Shaping a nanobody against NusB

A surface that mixes acidic and basic side chains with hydrophobic patches poses an awkward chemical problem: a binder must cover the greasy parts without burying a charge unpaired or pressing like charges together. The largely helical site considered here, on the bacterial transcription antitermination protein NusB, is such a surface.

The target sequence was: MAHPARRGGHPHARRSKARRLAMQALYQWQMNAAAPSEIIAQFEADDTVFRGVDRDYFERLVTEIIGRVDAIDALYAPDLDRPVEALDPVSRAILRLAAHELADHLEVPFRVVIDEAVTLARRFGPEKSHAYVNAVLDRLSRRLRAVEHGAG

The starting nanobody was: QVQLQESGGGLVQAGGSLRLSCAASGTISSYFPEGWYRQAPGKERELVASITSVGRTYYADSVKGRFTISRDNAKNTVYLQMNSLKPEDTAVYYCAVLALSSGRPPSAYYYWGQGTQVTVSS

Predicted starting complex, target first:
Amino acid sequence: MAHPARRGGHPHARRSKARRLAMQALYQWQMNAAAPSEIIAQFEADDTVFRGVDRDYFERLVTEIIGRVDAIDALYAPDLDRPVEALDPVSRAILRLAAHELADHLEVPFRVVIDEAVTLARRFGPEKSHAYVNAVLDRLSRRLRAVEHGAG
Amino acid sequence: QVQLQESGGGLVQAGGSLRLSCAASGTISSYFPEGWYRQAPGKERELVASITSVGRTYYADSVKGRFTISRDNAKNTVYLQMNSLKPEDTAVYYCAVLALSSGRPPSAYYYWGQGTQVTVSS
């Protein structure tokens, strides 16, 4: 029998896993700039990795972010204390993912987007990068989600 | 600079329909979603519906099944078809679009229309 630890996730957990995989795919793309379809195929070659993952959300995130990366960088760049090129690659991937969700996925509450990004930064990023990521995204969300903040 | 013009509001009896239009003038980015928001008297403005550049839609629970958002990219126009209207749909309806300024560094701003009144009588 299969080990019971692979029960599939709730919709929130399935999207959290998709975000993690999308962040990793973006990191790979930043290093080796392959076509989105090629990167997606490499990740999806191991079906066990995608157990309990919102696969459609993963594919959408990777495809849409890579296809619009310059516009996405322009969203958060004003909130940085350094150029985008000076960010560590993990923080850059996380900011690209979160900025895209803040701008394009209005069905996702801004606090969820930020909390997920901070979790990724805490888990995968340089020490204390989660505080920097949080500060940048808090400022960006006040511009992109002003109605949700009650300022709109 | 982007300018948005809403049209199609008015007075309608409960159960009726209206179609709102939001026409954009000026250069508008097709990268980011456009949305319809509403603000009833004494309430905070809320997102009603949005549509992304690839046609993916979102609807607030209060309007699902009754409202349909669509976009004509050739005309830079977003529509909100409102069917089965209820008195609680009474509000000023605003369209909004995200655009990047030409400044250095560029900043993202939502551009808002002036609003169009929708009044649903019981």
């Amino acid at each position: 029998m299969a080990h019971p630890a692979r029960r599939g996730g709730h919709p929130h957990a399935r999207r959290s896993k998709a975000r993690r995989l999308a962040m990793q795919a973006l990191y790979q793309w930043q290093m080796n700039a392959a076509a989105p379809s090629e990167i997606i195929a490499q990740f999806e070659a191991d079906d066990t990795v995608f157990r309990g993952v919102d696969r459609d959300y993963f594919e959408r995130l990777v495809t849409e972010i890579i296809g619009r990366v310059d516009a996405i960088d322009a969203l958060y760049a004003p909130d940085l204390d350094r150029p985008v090129e000076a960010l560590d690659p993990v923080s850059r991937a996380i900011l690209r993912l979160a900025a895209h969700e803040l701008a394009d996925h209005l069905e996702v509450p801004f606090r969820v987007v930020i909390d997920e990004a901070v979790t990724l930064a805490r888990r995968f990023g340089p020490e204390k990068s989660h505080a920097y990521v949080n500060a940048v995204l808090d400022r960006l969300s006040r511009r992109l989600r002003a109605v949700e903040h009650g300022a709109g | 600079q982007v300018q948005l013009q809403e049209s199609g509001g008015g007075l309608v009896q409960a159960g009726g329909s209206l179609r709102l239009s939001c026409a954009a003038s000026g250069t508008i980015s097709s990268y980011f979603p456009e949305g319809w928001y509403r603000q009833a008297p004494g309430k905070e403005r809320e997102l009603v519906a949005s549509i992304t550049s690839v046609g993916r839609t979102y609807y607030a629970d209060s309007v699902k099944g009754r409202f349909t958002i669509s976009r004509d990219n050739a005309k830079n126009t977003v529509y909100l078809q409102m069917n089965s209207l209820k008195p609680e749909d009474t509000a000023v309806y605003y369209c909004a679009v995200l655009a990047l300024s030409s400044g250095r560094p560029p900043s993202a701003y939502y551009y808002w229309g002036q609003g169009t009144q929708v009044t649903v009588s019981s």

Every structure and outcome below was predicted by a model, and none was tested at the bench. Residues are numbered sequentially along each chain, with no antibody scheme. Target residues are always marked as the target's or NusB's, and all others belong to the binder. Each mutant was made from the best design so far, the working design, and compared with it.

For the Y31S and L98A mutant, predicted affinity declined sharply. In CDR1, Y31 had rested against NusB's R68 and A71, while L98 in CDR3 had covered NusB's A103 and L144. The mutant could not be placed reliably on the target. Shrinking both side chains probably removed too much packing, though neither could be blamed alone.

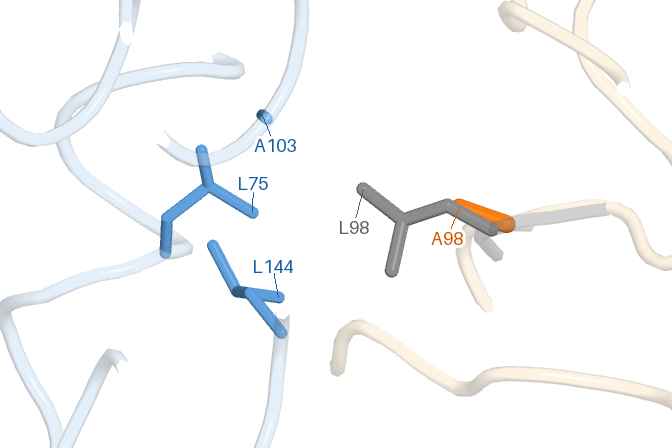
L98A, overlaid on the earlier pose, is shown near NusB's L75, A103 and L144, with the old side chain gray, the new one orange and target residues blue. Each close-up shows one of several predicted models, with close polar atoms joined by dashes; the description keeps to bonds found in a majority of the models.

With R56E and P106F, the binder was predicted to bind far less avidly. In CDR2, R56 had formed salt bridges with NusB's E64 and D104 and a hydrogen bond to its H105, whereas P106 in CDR3 had only grazed the target. No dependable pose emerged. A negative charge facing those carboxylates was the likelier culprit, although the bulky phenylalanine may have contributed.

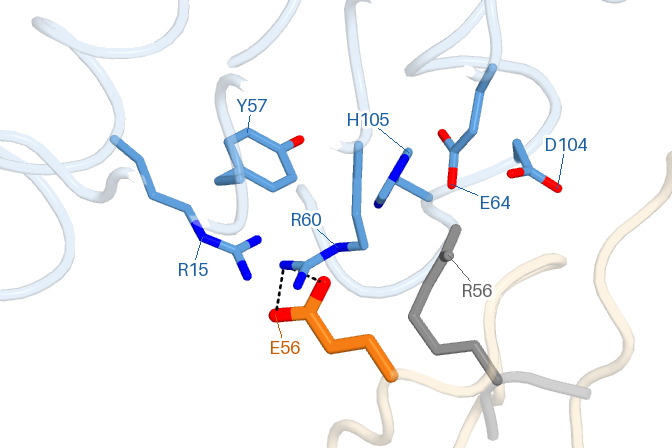
R56E is shown with NusB's R60, E64, D104 and H105.

The way I see it, T52S with S53W was a gain for predicted binding. Both lay in CDR2. Position 52 just brushed NusB's D104 before and after, but W53 lay against NusB's E64 and R68, where serine had hardly reached, and V54 now met that glutamate too. The broad indole plausibly covered the hydrocarbon stems of these charged side chains. This mutant became the working design.

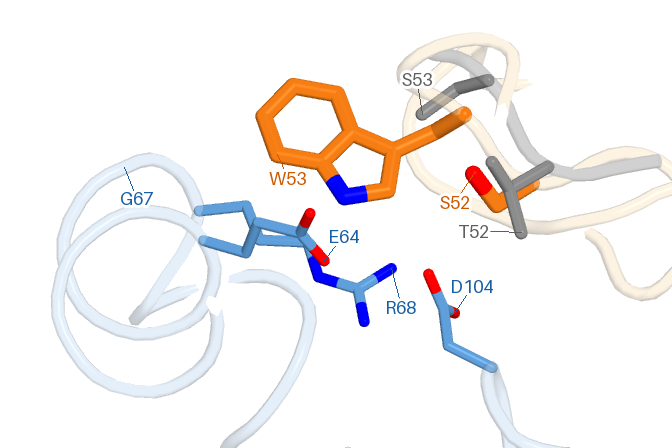
S53W and T52S are shown with NusB's E64, G67, R68 and D104.

The binder bearing P33R and V54Y outperformed the working design in the predictions. In CDR1, P33 had merely leaned on NusB's A103 and D104; R33 hydrogen-bonded to the target backbone at L102, A103 and L144 and touched its L106, despite the nearby positive charge of NusB's R145. Y54 added a hydrogen bond to the backbone of NusB's E64 and spread onto its R68, H100 and D104. Carbonyls near helix ends often lack partners, which may explain why arginine suited this spot. The pose also shifted: S52 gained a hydrogen bond to NusB's D104, while Y31 and L47 lost their packing. Both substitutions were carried forward.

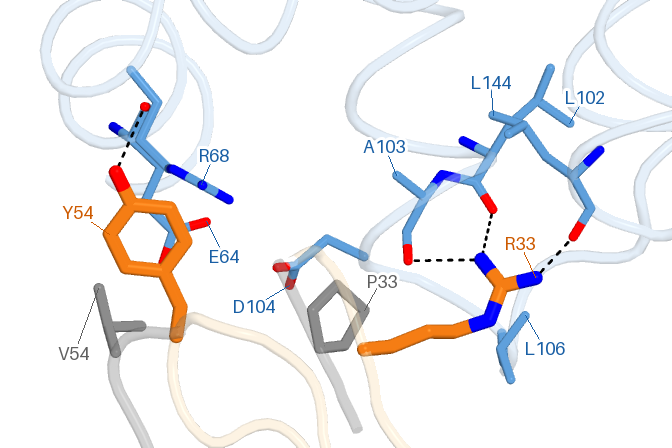
P33R and V54Y are shown with NusB's E64, R68, L102, A103, D104 and L144.

Seemingly, the S52A and L98G mutant's computed affinity was far lower than the working design's. Alanine lacked the hydroxyl that had bonded to NusB's D104, and glycine had no side chain to set against its L144. No trustworthy pose was found. This second setback on trimming L98 suggested that its bulk mattered, though it never changed alone.

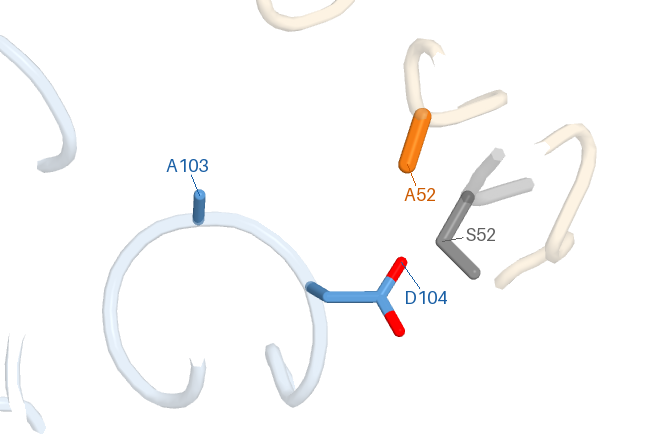
S52A is shown beside NusB's A103 and D104.

R56E with Y58L left the nanobody a weaker predicted binder. E56 found a salt bridge with NusB's R60 but gave up the target's E64, D104 and H105, and S52 lost its hydrogen bond. L58, in CDR2, still touched NusB's L106 and E107 as tyrosine had. The new charge pair apparently did not repay the loss of the arginine's network.

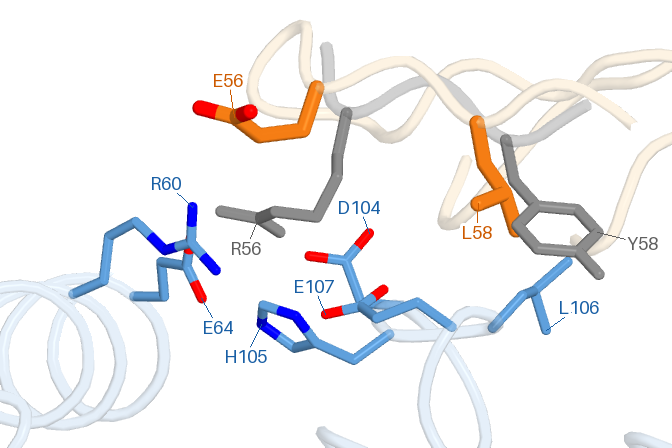
R56E and Y58L are shown with NusB's R60, E64, D104, H105, L106 and E107.

For the R33Y and W53H mutant, modelled affinity declined. Y33 sat against NusB's A103 and L106 and kept the hydrogen bond to its L144 backbone, but lost those to its L102 and A103. H53 met NusB's R68, as tryptophan had. A hydroxyl cannot serve as many carbonyls as a guanidinium group can, which may account for the decline, alongside the smaller ring at 53.

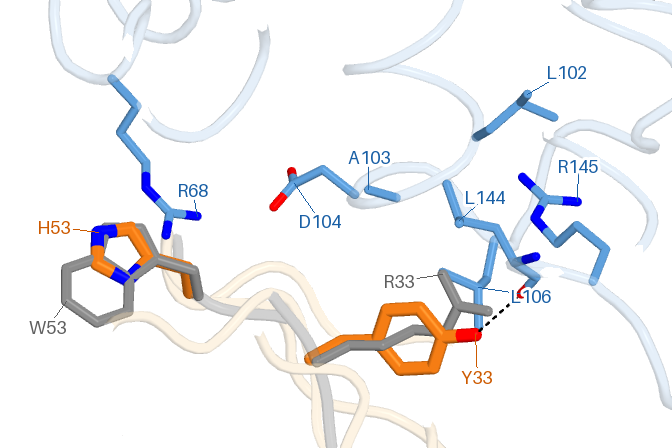
R33Y and W53H are shown with NusB's R68, L102, A103, L106 and L144.

With F32Y and Y58N, the binder was expected to bind much as before. In CDR1, Y32 kept phenylalanine's contacts with NusB's R68, A71 and L75, lost its A103, and hydrogen-bonded to its A71 backbone. N58 held on to NusB's L106 but not its E107. Elsewhere, R56 and S107 gained hydrogen bonds. Gains and losses may have cancelled, and neither substitution was kept.

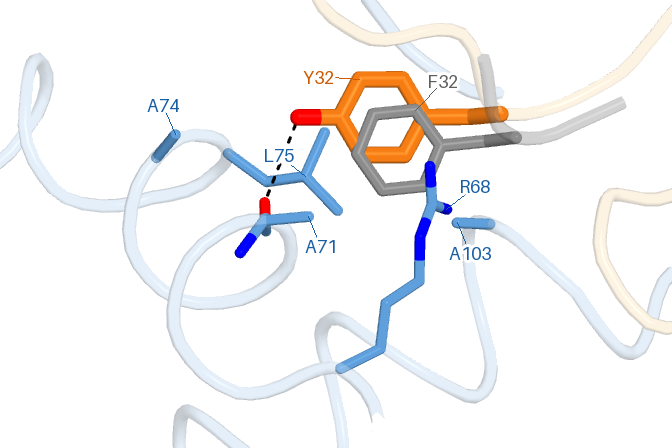
F32Y is shown with NusB's R68, A71, L75 and A103.

As I read the prediction, F32Y with Y110R was a heavy loss for binding. Y32 again bonded to the backbone of NusB's A71. In CDR3, R110 preserved tyrosine's hydrogen bond to the backbone of NusB's L144 but no longer packed against that residue. A positive charge in the neighbourhood of NusB's R143 and R145 may have been unwelcome, though the contacts showed no direct repulsion.

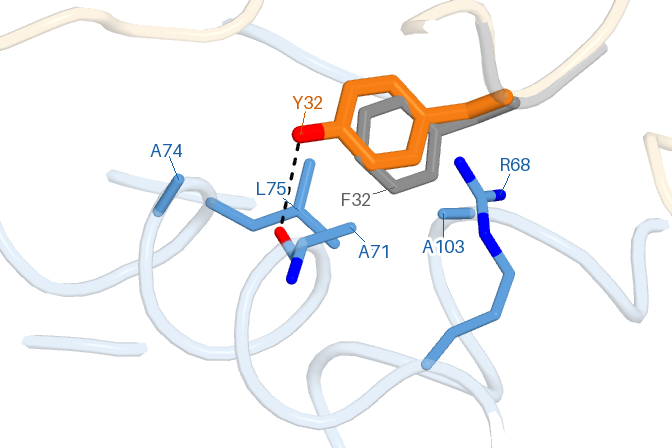
F32Y is shown among NusB's R68, A71, A74, L75 and A103.

The binder bearing F32Y and L100I was computed to underperform the working design. Y32 made the same backbone bond, while position 100 in CDR3 traded contact with NusB's A74 for its A71. Isoleucine branches closer to the main chain and might have crowded Y32, which touched the same alanine, but the contacts did not settle the cause.

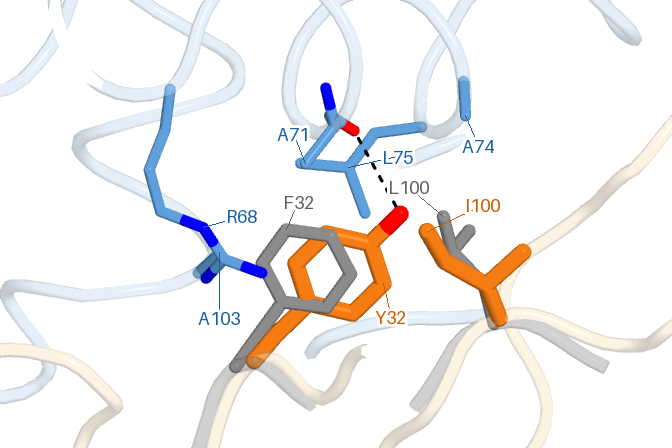
F32Y and L100I are shown with NusB's A71, A74 and L75.

The S52K and R56K mutant's predicted affinity appeared far lower than the working design's. S52 and R56 had both engaged NusB's D104, and with lysines there the binder had no convincing placement. Positive charge alone was evidently insufficient. Lysine may have been too long at 52, or unable to reproduce arginine's flat array of hydrogen bond donors at 56.

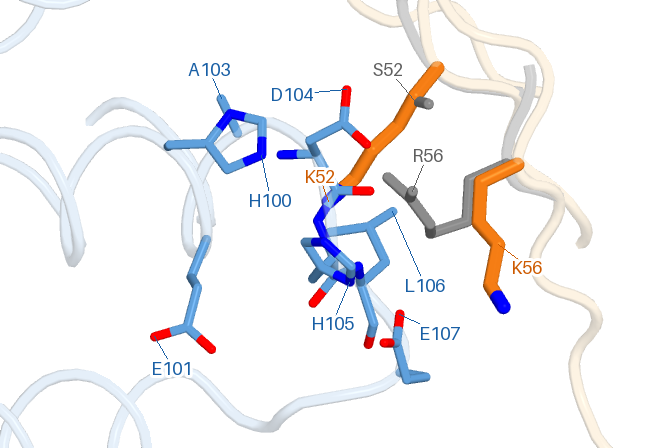
R56K and S52K, overlaid on the earlier pose, are shown near NusB's E101, D104, H105 and E107.

F32Y with Y110T left the nanobody a stronger binder in the model. Y32 bonded to the backbone of NusB's A71 and lay against its A71 and L75. T110 gave up tyrosine's hold on NusB's L144 and only skimmed its R143. The contacts did not readily explain the gain, since Y32 had made the same ones in poorer mutants. Credit therefore went to the pair, and both entered the working design.

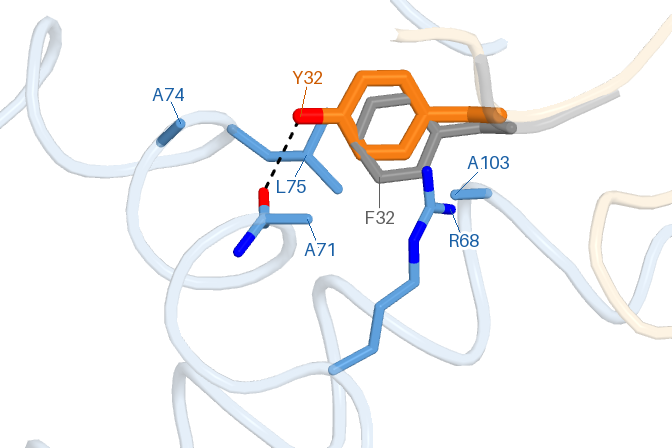
F32Y is shown near NusB's R68, A71, L75 and A103.

For the Y54M and R56I mutant, computed affinity fell steeply. M54 scarcely reached the target, losing tyrosine's backbone bond and its packing on NusB's E64, R68 and H100. I56 still touched NusB's H105 but could form no salt bridges, and S52 lost its hydrogen bond. Nonpolar side chains probably left the acidic patch without partners.

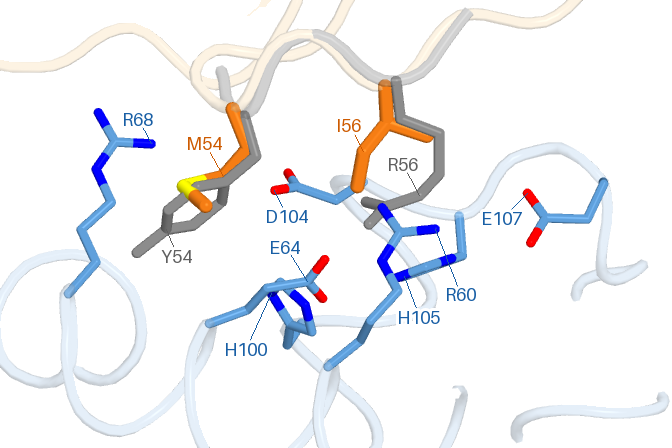
R56I and Y54M are shown with NusB's E64, R68, H100, D104 and H105.

With L100D and T110Y, the binder was predicted to hold the target far less avidly. D100 barely reached NusB's A74, on which leucine had rested, while Y110 recovered its old contacts with NusB's L144. Since earlier working designs had tolerated Y110, suspicion fell mainly on placing a carboxylate beside a nonpolar patch, although the reversion may also have cost something.

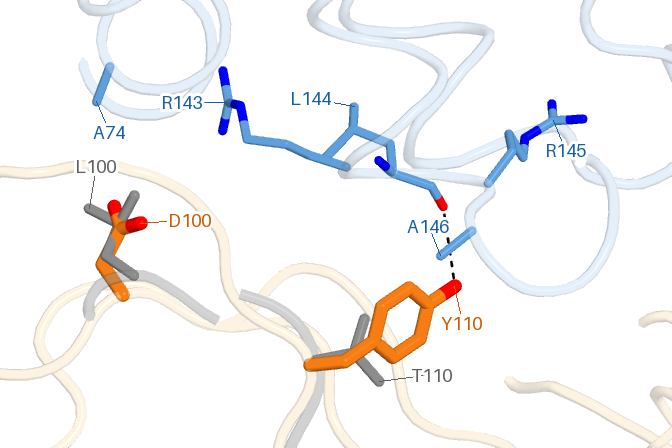
T110Y and L100D are shown with NusB's A74, R143 and L144.

To my eye, R33G with S52N was a large loss for modelled binding. G33 made no lasting contact, forfeiting all of arginine's bonds to the target backbone. N52 touched NusB's D104 without hydrogen-bonding to it, and R56 lost its salt bridge to that aspartate. New contacts from L98 and A108 apparently could not make up for the damaged polar network.

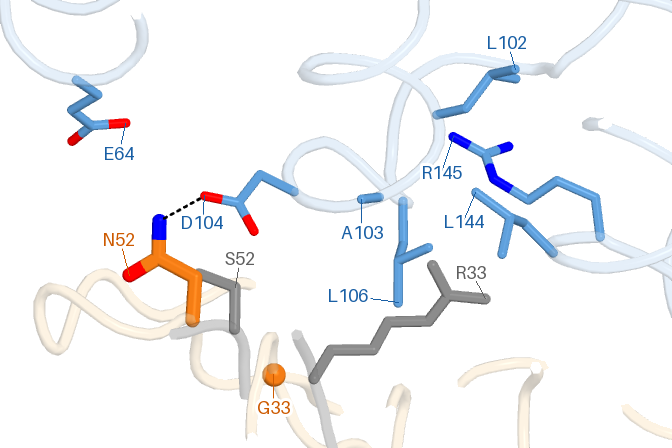
R33G and S52N are shown with NusB's L102, A103, D104, L106 and L144.

The binder bearing Y54W and S107N was predicted to perform about like the working design. W54 stayed against NusB's E64 and R68 but lost the backbone bond and the contact with NusB's H100. In CDR3, N107 kept serine's contact with NusB's P78 and added a hydrogen bond to its R143. The changes may have offset each other, and neither was adopted.

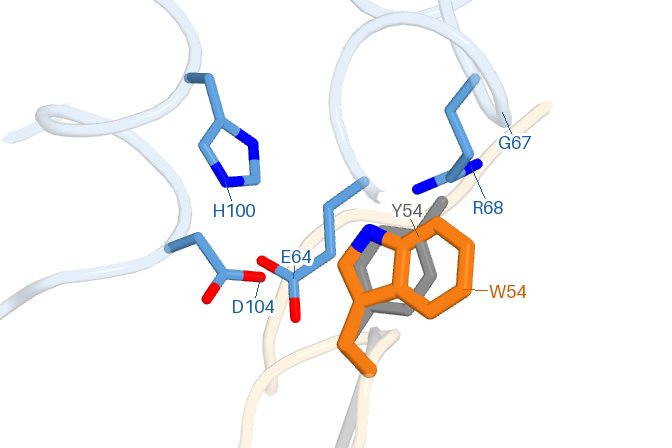
Y54W is shown with NusB's E64, R68, H100 and D104.

Seemingly, the S52Y and Y54Q mutant's expected affinity was much lower than the working design's. Y52 exchanged serine's hydrogen bond to NusB's D104 for one to its L106 backbone. Q54 bonded to NusB's E64 and D104 but lost the ring's packing, and R56 let go of NusB's H105. New hydrogen bonds largely replace bonds to water, so they may have been poor compensation for the lost fit.

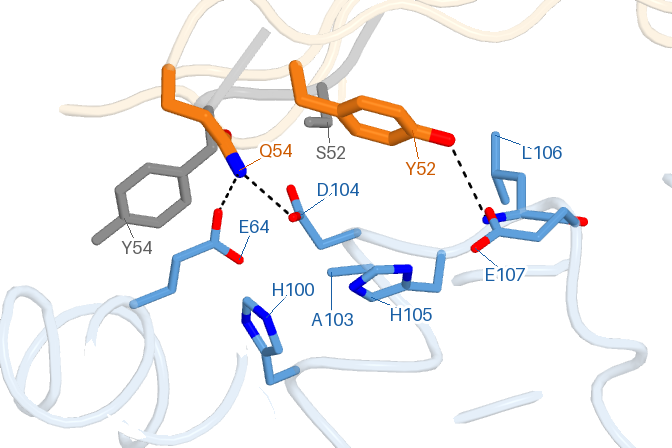
Y54Q and S52Y are shown with NusB's E64, H100, D104, H105 and L106.

The best design overall carried F32Y, P33R, T52S, S53W, V54Y and Y110T. Its interface was modelled with confidence, and its predicted binding was far better than that of the starting nanobody.

Its sequence was: QVQLQESGGGLVQAGGSLRLSCAASGTISSYYREGWYRQAPGKERELVASISWYGRTYYADSVKGRFTISRDNAKNTVYLQMNSLKPEDTAVYYCAVLALSSGRPPSAYTYWGQGTQVTVSS

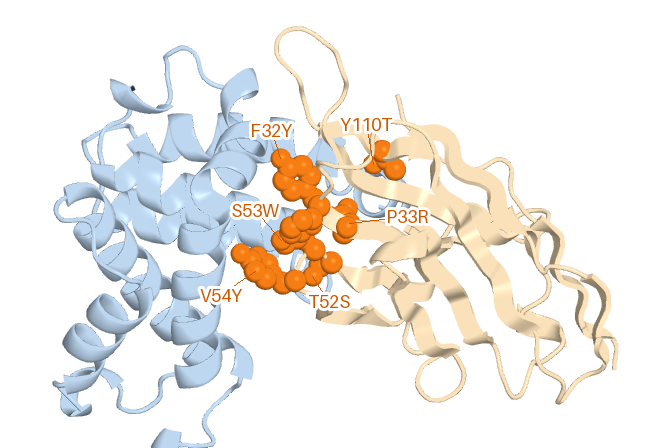
The final complex is shown with NusB pale blue, the binder pale orange and the side chains that differ from the start as orange spheres.

The predictions favored a precise polar centre flanked by packing, with the caution that substitutions always came in pairs. At the centre they favored arginine at 33 to bond with the target backbone, a small hydroxyl-bearing serine at 52 for NusB's D104, and arginine at 56 for NusB's E64, D104 and H105. Around it they favored large aromatics at 53 and 54 over NusB's E64 and R68, and leucines at 98 and 100 against its L144 and A74. Tyrosine at 32, facing NusB's A71 and L75, was favored when paired with threonine at 110. The changes to avoid, on this evidence, were trimming L98, replacing R33 or R56, enlarging S52 or removing its hydroxyl, losing the ring at 54, and placing aspartate at 100 or arginine at 110.